Substitutions in an antibody Fv designed against a molybdopterin synthase sulfur carrier subunit

The starting design was an antibody Fv that sat across the strands and adjoining loops of the molybdopterin synthase sulfur carrier subunit from Actinomycetes. Every structure and outcome described here was computed, and nothing was measured.

Target: MTVQLTIRYFAAARAAAGTDEQIIAVEPGTTIAALVDRLGADKPELAKVLQRCSFLLDGVATRDRDTLLDGAGSVDVLPPFAGG

Starting design: VH: QVQLVESGGGVVRPGRSLRLSCAASGFTFSSYQMNWVRQAPGKGLEWVAYIGQKGIRKYYRDSVKGRFTISRDDSKNTLYLQMNSLRTEDTAVYYCARFFLPPGPDGRGRIGKSVWGLGTTVTVSS VL: DIVMTQSPLSLSVTPGEPASISCRSSQSLLFSDGINLLDWYLQKPGHSPQLLIYLASNRASGVPDRFSGSGSGTEYTLKISRVEAEDVGVYYCMQILEARATFGQGTKLEIK

Backbone model:
Amino acid sequence: MTVQLTIRYFAAARAAAGTDEQIIAVEPGTTIAALVDRLGADKPELAKVLQRCSFLLDGVATRDRDTLLDGAGSVDVLPPFAGG
Amino acid sequence: QVQLVESGGGVVRPGRSLRLSCAASGFTFSSYQMNWVRQAPGKGLEWVAYIGQKGIRKYYRDSVKGRFTISRDDSKNTLYLQMNSLRTEDTAVYYCARFFLPPGPDGRGRIGKSVWGLGTTVTVSS
Amino acid sequence: DIVMTQSPLSLSVTPGEPASISCRSSQSLLFSDGINLLDWYLQKPGHSPQLLIYLASNRASGVPDRFSGSGSGTEYTLKISRVEAEDVGVYYCMQILEARATFGQGTKLEIK
């Protein structure tokens, strides 16, 4: 009982991930925190970048990493930009 | 070419219903969140409703909550707005919009341009 | 809801002269370091709105480089270095920090 989720990487996160996007299957009840752990599991540079990233669920800003992914089709991964 | 075309507007009396449609083409509709935005005659832009990519996450401006329902049919590439219990203050041009998402890498994965339809006019008067 | 306040609400500009439009939000639109969730739109007479500037400072595709955006937090500015006749219309700032997006009141730009 998994749900397909599109991960879209931006800026430094894209460079660290080595791709613009990926499609993954997640279980119901998966949080942003759990997603972050999974995405960075085999990619140390991505794991480091993800610690400072912000996330959009279907284009809506969220800051709480305990937020459930339920109902979302996509997650945008936005690292900090210079000047900010 | 990316395009949004609204339809279903008209002139109705207060208390009646209308259903707006927005036909999408030129992009993978199912990959995007969508919005309705309205503009009363001579007034500014006013966001109305949002629907997420999977059609589950929905948000409404307070003045329409309970009366309007946003929905989507991805098999038909169509966004809908069911407008019940219409009031004179709902009179406006209604736009279907895909708001801009942050860009991807140059030449790859650039997700979205802001795309707006031409609008459909709803007039609610006695 | 986040209130967006534009200033001025109208301006009349001699062609070739600069123009500046301010937008203030009732709370910070800074989502993360360097990411301000503020867009600028132009609605030309008889047309639907078109994106000019995204994320406070990035020009949308096809927008001339005489348009620039700046600002962070609660204060943002759109500048036109040399106004042309085609720039007439109503300019809106819009926040997308929340799904419940909100627009400024609009700034009508006219040629003097």

Binder residues are marked HC (heavy chain) or LC (light chain) and numbered sequentially along each chain; unmarked residues are the target's. In CDR-H2, HC Tyr50 and HC Gln53 hydrogen-bonded to Asp58, HC Gln53 also bonded to Ser74, and HC Lys54, HC Ile56 and HC Arg57 lay along the loop around Gly71. In CDR-L1, LC Phe31 covered Ser54, Phe55, Leu56, Ala61, Arg63 and Leu78, while LC Asp33 and LC Ile35 met Phe81. LC Ala99 in CDR-L3 rested on Val60. Each variant was made from the best design so far, the template, and compared with it.

HC R108N with LC I96S ranked about the same as the template and was not kept. Neither position, in CDR-H3 and CDR-L3 respectively, held a steady contact before or after, which may explain why smaller polar side chains made little difference.

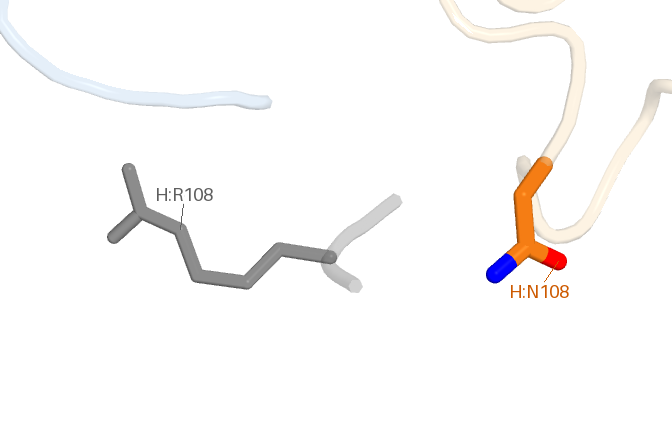
HC R108N, with the old binder laid onto the new pose, shows the old side chain in gray and the new in orange, with no target residue (blue in other close-ups) near enough to draw. The close-ups each come from a single predicted structure, whose polar contacts are dashed; a bond that most other predictions lack is treated as absent in the text.

The predicted effect of HC G52E with LC L97Q was negative. HC Gly52 had only brushed Asp58, as LC Leu97 had Ala61, and the variant could not be placed reliably on the target. A glutamate near Asp58 could cause charge repulsion, but the two substitutions were not separated.

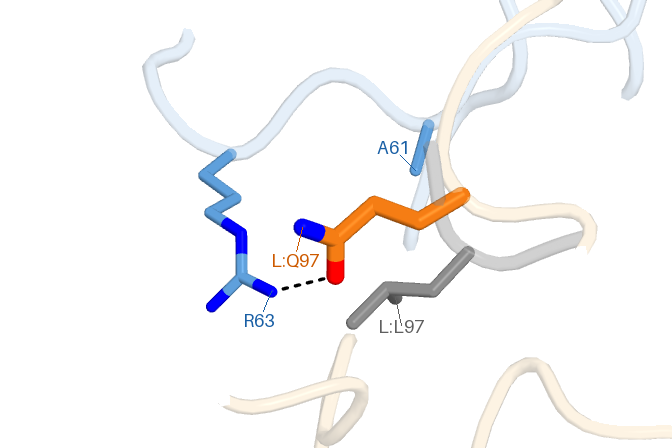
LC L97Q is shown with target Ala61 and Arg63.

LC G34I left the ranking essentially unchanged. The isoleucine packed against Phe81, which the glycine had scarcely reached, and LC Ser32 gained a hydrogen bond to Ser54. These added contacts brought no clear advantage, and the template stayed.

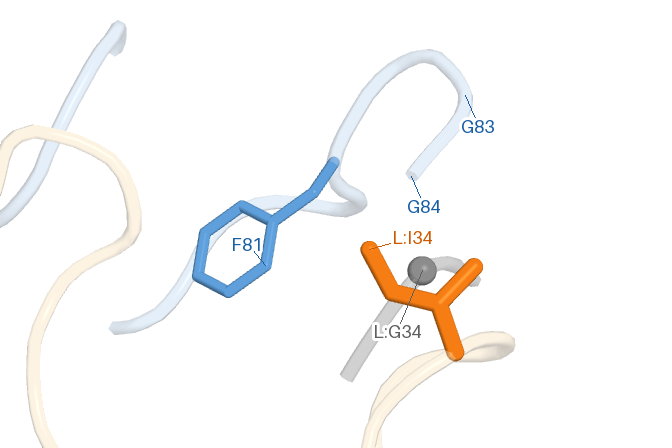
LC G34I is shown with target Phe81, Gly83 and Gly84.

HC P103V with LC F31V was predicted to impair binding. HC Pro103 had only grazed Phe10, whereas LC Phe31 had spread over the strand surface around Leu56. Valine is probably too short to replace that ring, although the variant's pose was uncertain and either substitution could have contributed.

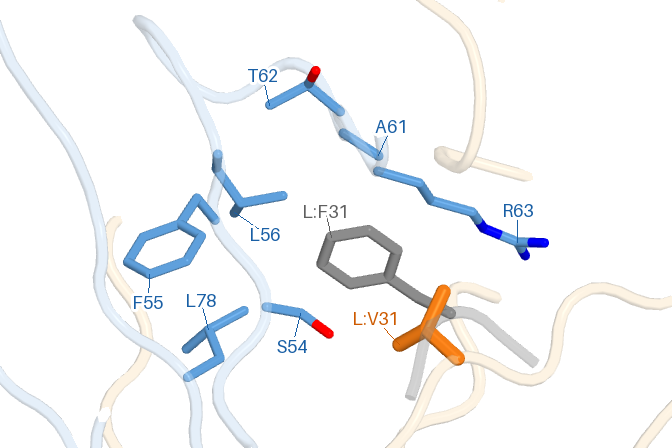
LC F31V, laid onto the earlier pose, is shown with target residues including Ser54, Leu56, Ala61 and Arg63.

HC P103Y with HC R108N had a neutral predicted effect and was not retained. The tyrosine turned a marginal contact with Phe10 into packing, as suits two aromatic rings, and the asparagine just reached the same residue. Elsewhere, LC Phe31 lost Leu78.

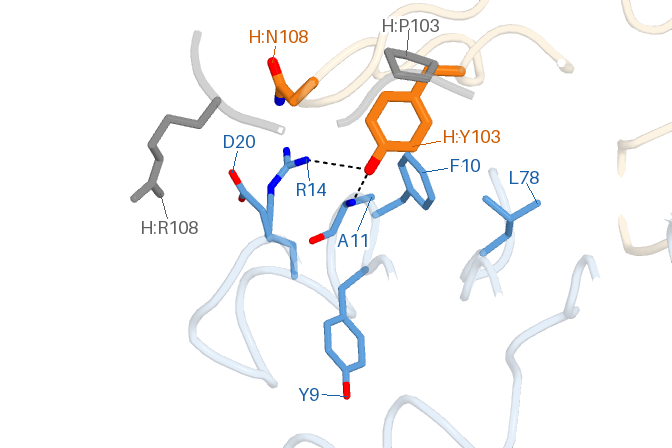
HC P103Y and HC R108N are shown with target residues including Phe10, Ala11 and Arg14.

HC G52Y ranked far worse. The glycine had lain at the edge of Asp58, and with tyrosine no dependable pose emerged. Together with the earlier glutamate variant, this suggested that CDR-H2 had little room here for a large side chain, or needed the backbone freedom of glycine.

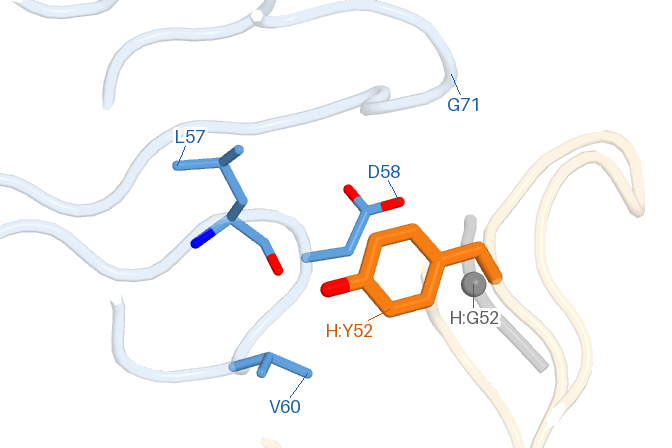
HC G52Y, laid onto the earlier pose, is shown with target Leu57, Asp58, Val60 and Gly71.

HC Q53T with LC D33Y was inferior by the score. HC Gln53 had bonded to Asp58 and Ser74, while LC Asp33 had lain against Pro80 and paired backbone to backbone with Phe81. A shorter threonine or a bulky tyrosine could have disturbed these contacts, but the variant's placement was too uncertain to tell.

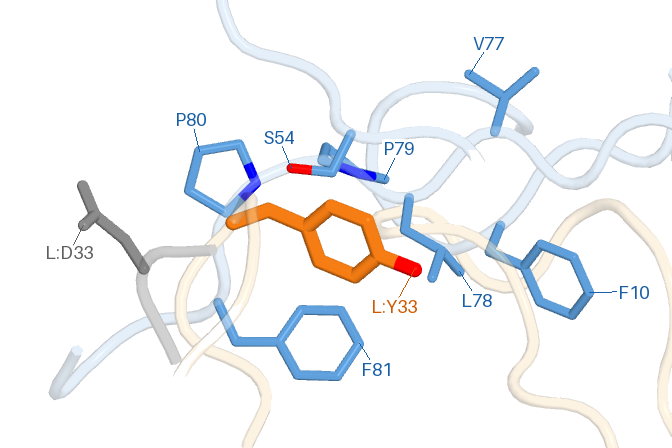
LC D33Y, laid onto the earlier pose, is shown with target residues including Ser54, Pro80 and Phe81.

HC P102E with HC R108G was predicted to improve binding greatly, and this variant became the template. HC position 102 had no steady contact as either residue, and HC Gly108 only brushed Phe81. Nearby, however, HC Phe100 now packed against Val60 and HC Leu101 against Leu56. HC Arg57 gained packing with Asp70, while HC Lys54 lost Gln4 and Ala72 and LC Phe31 lost Phe55. The benefit was probably indirect: removing a proline or adding a glycine loosens a backbone, which could have let CDR-H3 settle its hydrophobic residues onto the strands.

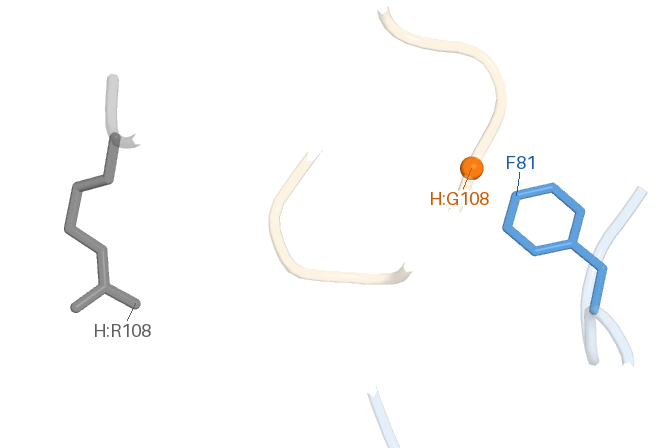
HC R108G, with the old binder laid onto the new pose, is shown with target Phe81.

The reversion HC G108R ranked level with the new template, so the glycine stayed. The restored arginine lay against Phe81 and LC Gln27 bonded to Arg63, without clear benefit. Because this variant differed from the starting design only by HC P102E, it pointed to that substitution as the main source of the preceding gain.

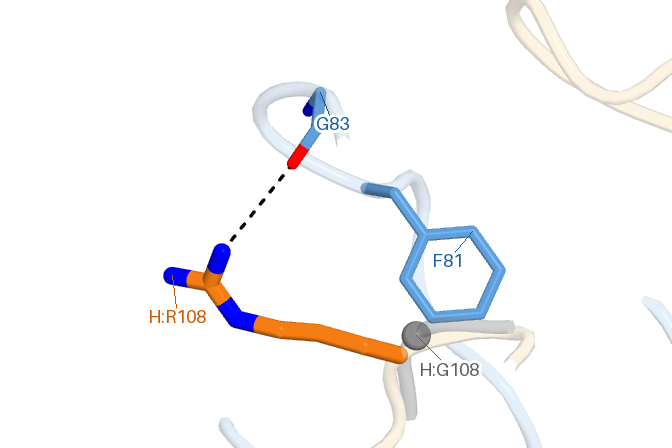
HC G108R is shown with target Phe81 and Gly83.

For HC Q53R with HC I56E, the predicted effect was strongly negative. The arginine kept the hydrogen bonds to Asp58 and Ser74, and the glutamate still met Gly71, though HC Phe100 lost Val60. The contacts did not account for so large a drop. One possible cost was holding a charged group against Gly71 in place of a nonpolar one.

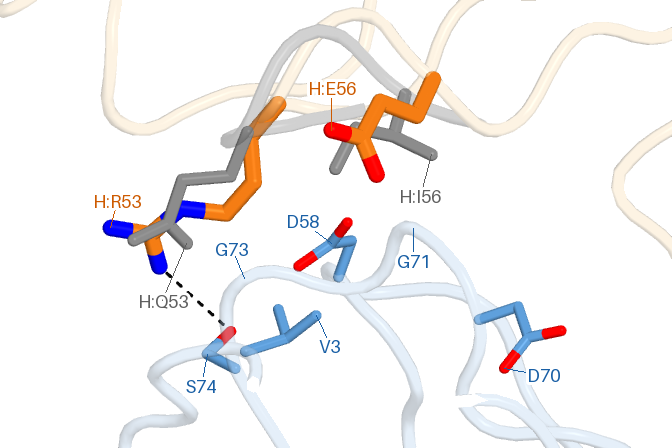
HC Q53R and HC I56E are shown with target residues including Asp58, Asp70, Gly71 and Ser74.

HC R57H with HC D106I was far inferior by the score. HC Arg57 had bonded to the backbone of Leu68 and stretched along Asp70, Gly71 and Ala72, whereas HC Asp106 had hardly reached Ala11. Histidine lacks the reach and steady positive charge that probably suited this loop, but with two substitutions and no trustworthy pose, the cause remained open.

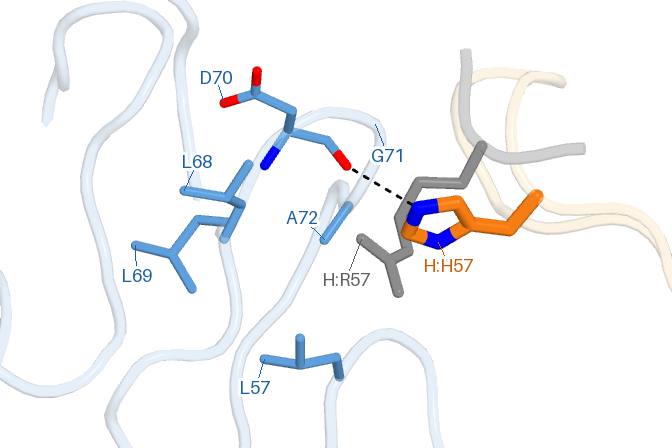
HC R57H is shown with target Leu57 and the loop from Leu68 to Ala72.

HC G104A was predicted to impair binding. The glycine's faint contact with Phe10 disappeared, and neighbouring HC Pro103 came away from Leu56. Even an added methyl group may have disfavoured the shape that held CDR-H3 against the target.

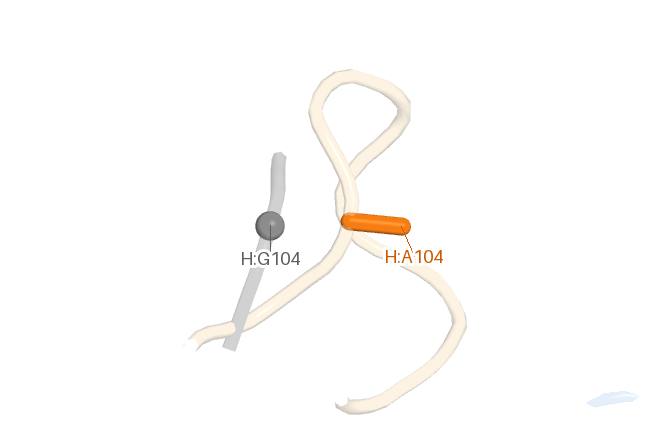
HC G104A is shown with no target residue close enough to draw.

HC K54F with HC G107V was comparable to the template by the score and was not adopted. The phenylalanine added Val3 and Ala72 to the lysine's contact with Gly73, while the valine lost the glycine's light contact with Phe10 and Leu78. CDR-H3 also gave up packing against Leu56 and Val60, so gains and losses may have cancelled.

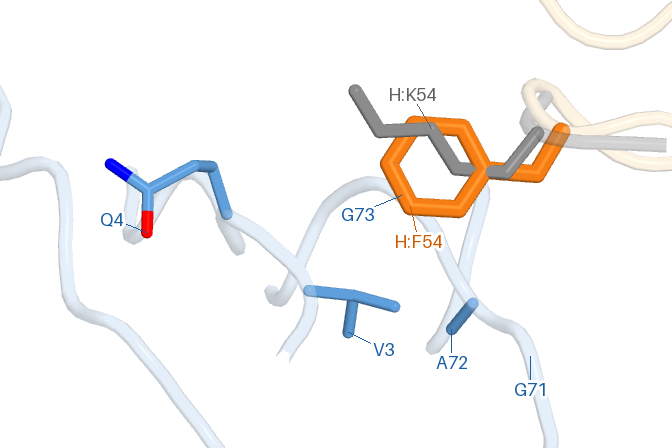
HC K54F is shown with target Val3, Gln4, Gly71, Ala72 and Gly73.

HC Q53S with HC L101P ranked worse. The serine bonded to Asp58 and the Gly73 backbone but no longer to Ser74. The proline, which has no backbone amide hydrogen, lost the leucine's backbone bond with Gly59 and its packing against Leu56. The pose shifted, bringing HC Ser31 to Thr6 and Arg8 while HC Arg57 lost its packing from Asp70 to Ala72. Either substitution could have been responsible.

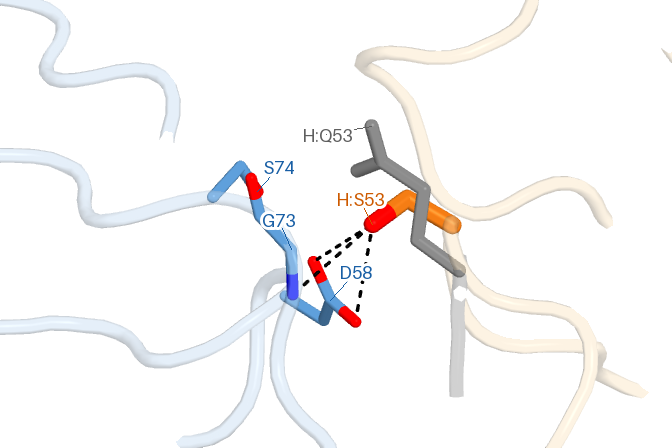
HC Q53S is shown with target Asp58, Gly73 and Ser74.

LC F31I had a large negative predicted effect. The phenylalanine had covered Ser54, Leu56 and Ala61, but the isoleucine merely skimmed Ala61, and HC Phe100 lost Val60. In agreement with the earlier valine variant, this patch appeared to need a broad, flat ring, for which a branched aliphatic group was a poor replacement.

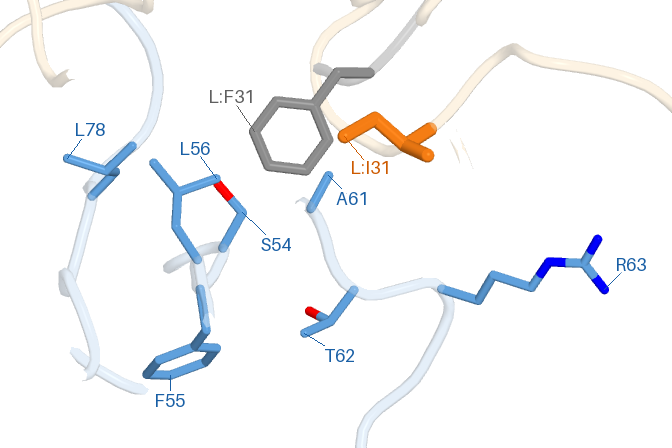
LC F31I is shown with target residues including Ser54, Leu56, Ala61 and Arg63.

HC R110P was superior by the score and was carried forward as the template. Where the arginine had only grazed Phe81, the proline packed against both Phe10 and Phe81. Its compact nonpolar ring probably suited these aromatic residues and may also have steadied the loop. HC Leu101 gained a backbone bond to Arg8 and HC Lys54 recovered Gln4 and Ala72, although packing was lost between HC Arg57 and Asp70, HC Phe100 and Val60, and HC Pro103 and Leu56.

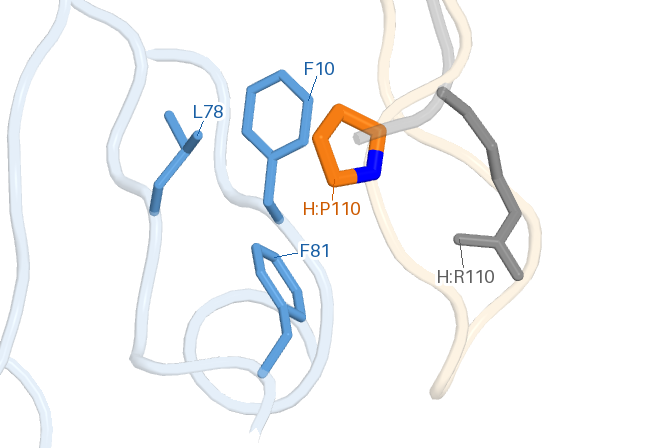
HC R110P, with the old binder laid onto the new pose, is shown with target Phe10, Leu78 and Phe81.

HC G108N with LC A99P was predicted to impair binding. The asparagine kept a slight contact with Ala11 but not with Phe81, and the proline rested on Val60 as the alanine had. These small differences did not explain the result, although both substitutions restrict backbone freedom.

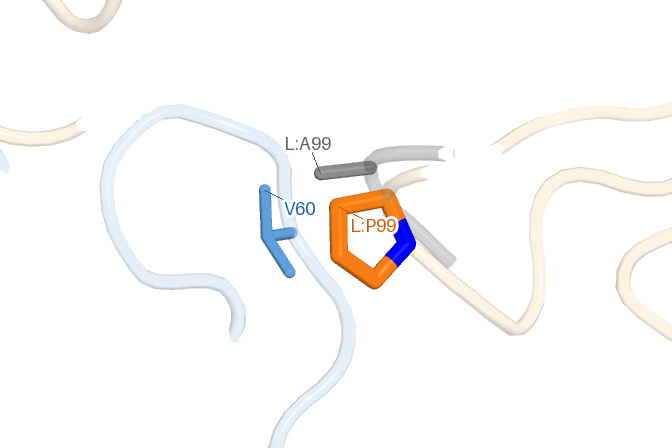
LC A99P is shown with target Val60.

HC Q53H ranked worse. The histidine added a hydrogen bond and packing with Asp58 and stayed against Gly73, but lost the bond to Ser74. The flexible, neutral amide of glutamine may have fitted this site better. The Ser74 bond was no guarantee of a good rank, however, since the earlier paired variant with arginine had kept it.

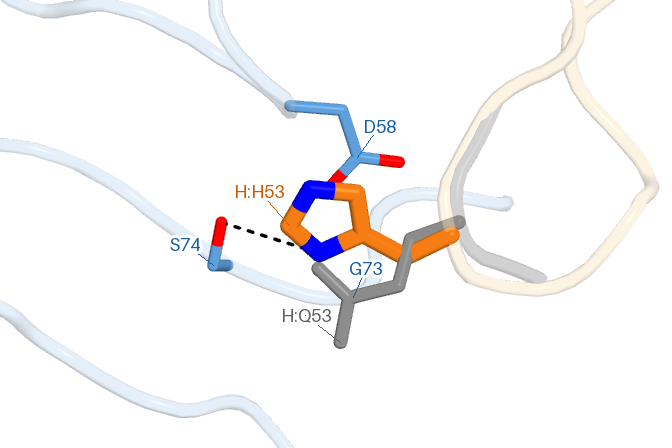
HC Q53H is shown with target Asp58, Gly73 and Ser74.

The best design overall carried HC P102E, HC R108G and HC R110P. It ranked far better than the starting design, and its interface was predicted with confidence.

Final design: VH: QVQLVESGGGVVRPGRSLRLSCAASGFTFSSYQMNWVRQAPGKGLEWVAYIGQKGIRKYYRDSVKGRFTISRDDSKNTLYLQMNSLRTEDTAVYYCARFFLEPGPDGGGPIGKSVWGLGTTVTVSS VL: DIVMTQSPLSLSVTPGEPASISCRSSQSLLFSDGINLLDWYLQKPGHSPQLLIYLASNRASGVPDRFSGSGSGTEYTLKISRVEAEDVGVYYCMQILEARATFGQGTKLEIK

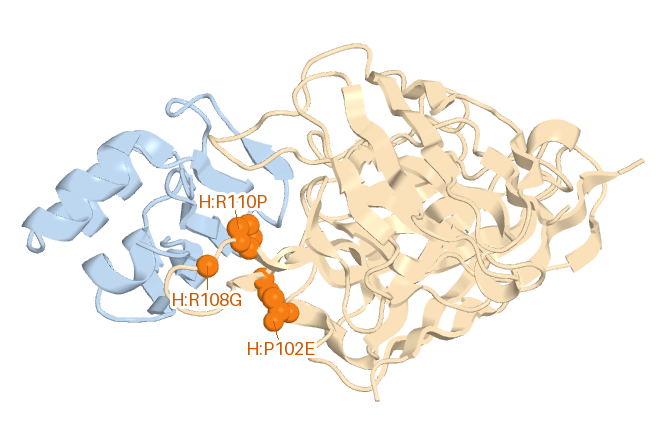
The final complex is shown with the target in pale blue, the binder in pale orange and the side chains that differ from the start as orange spheres.

The predictions favoured a binder that covered the target's nonpolar surface and hydrogen-bonded to the loops around it. That meant an aromatic ring at LC position 31 over Ser54, Leu56 and Ala61, and a compact proline at HC position 110 against Phe10 and Phe81, with HC Leu101 on Leu56 and both HC Tyr50 and LC Ala99 on Val60. On the polar side, they favoured glutamine at HC position 53 between Asp58 and Ser74 and, less certainly, arginine at HC position 57 along the Asp70 loop. Loop shape also appeared to matter, since glutamate was preferred to proline at HC position 102 without any steady contact, while HC position 108 accepted glycine or arginine. The predictions argued against enlarging HC Gly52 or HC Gly104 and against a branched aliphatic residue in place of LC Phe31, and variants with extra packing at LC position 34 or HC positions 54 and 103 earned no clear advantage.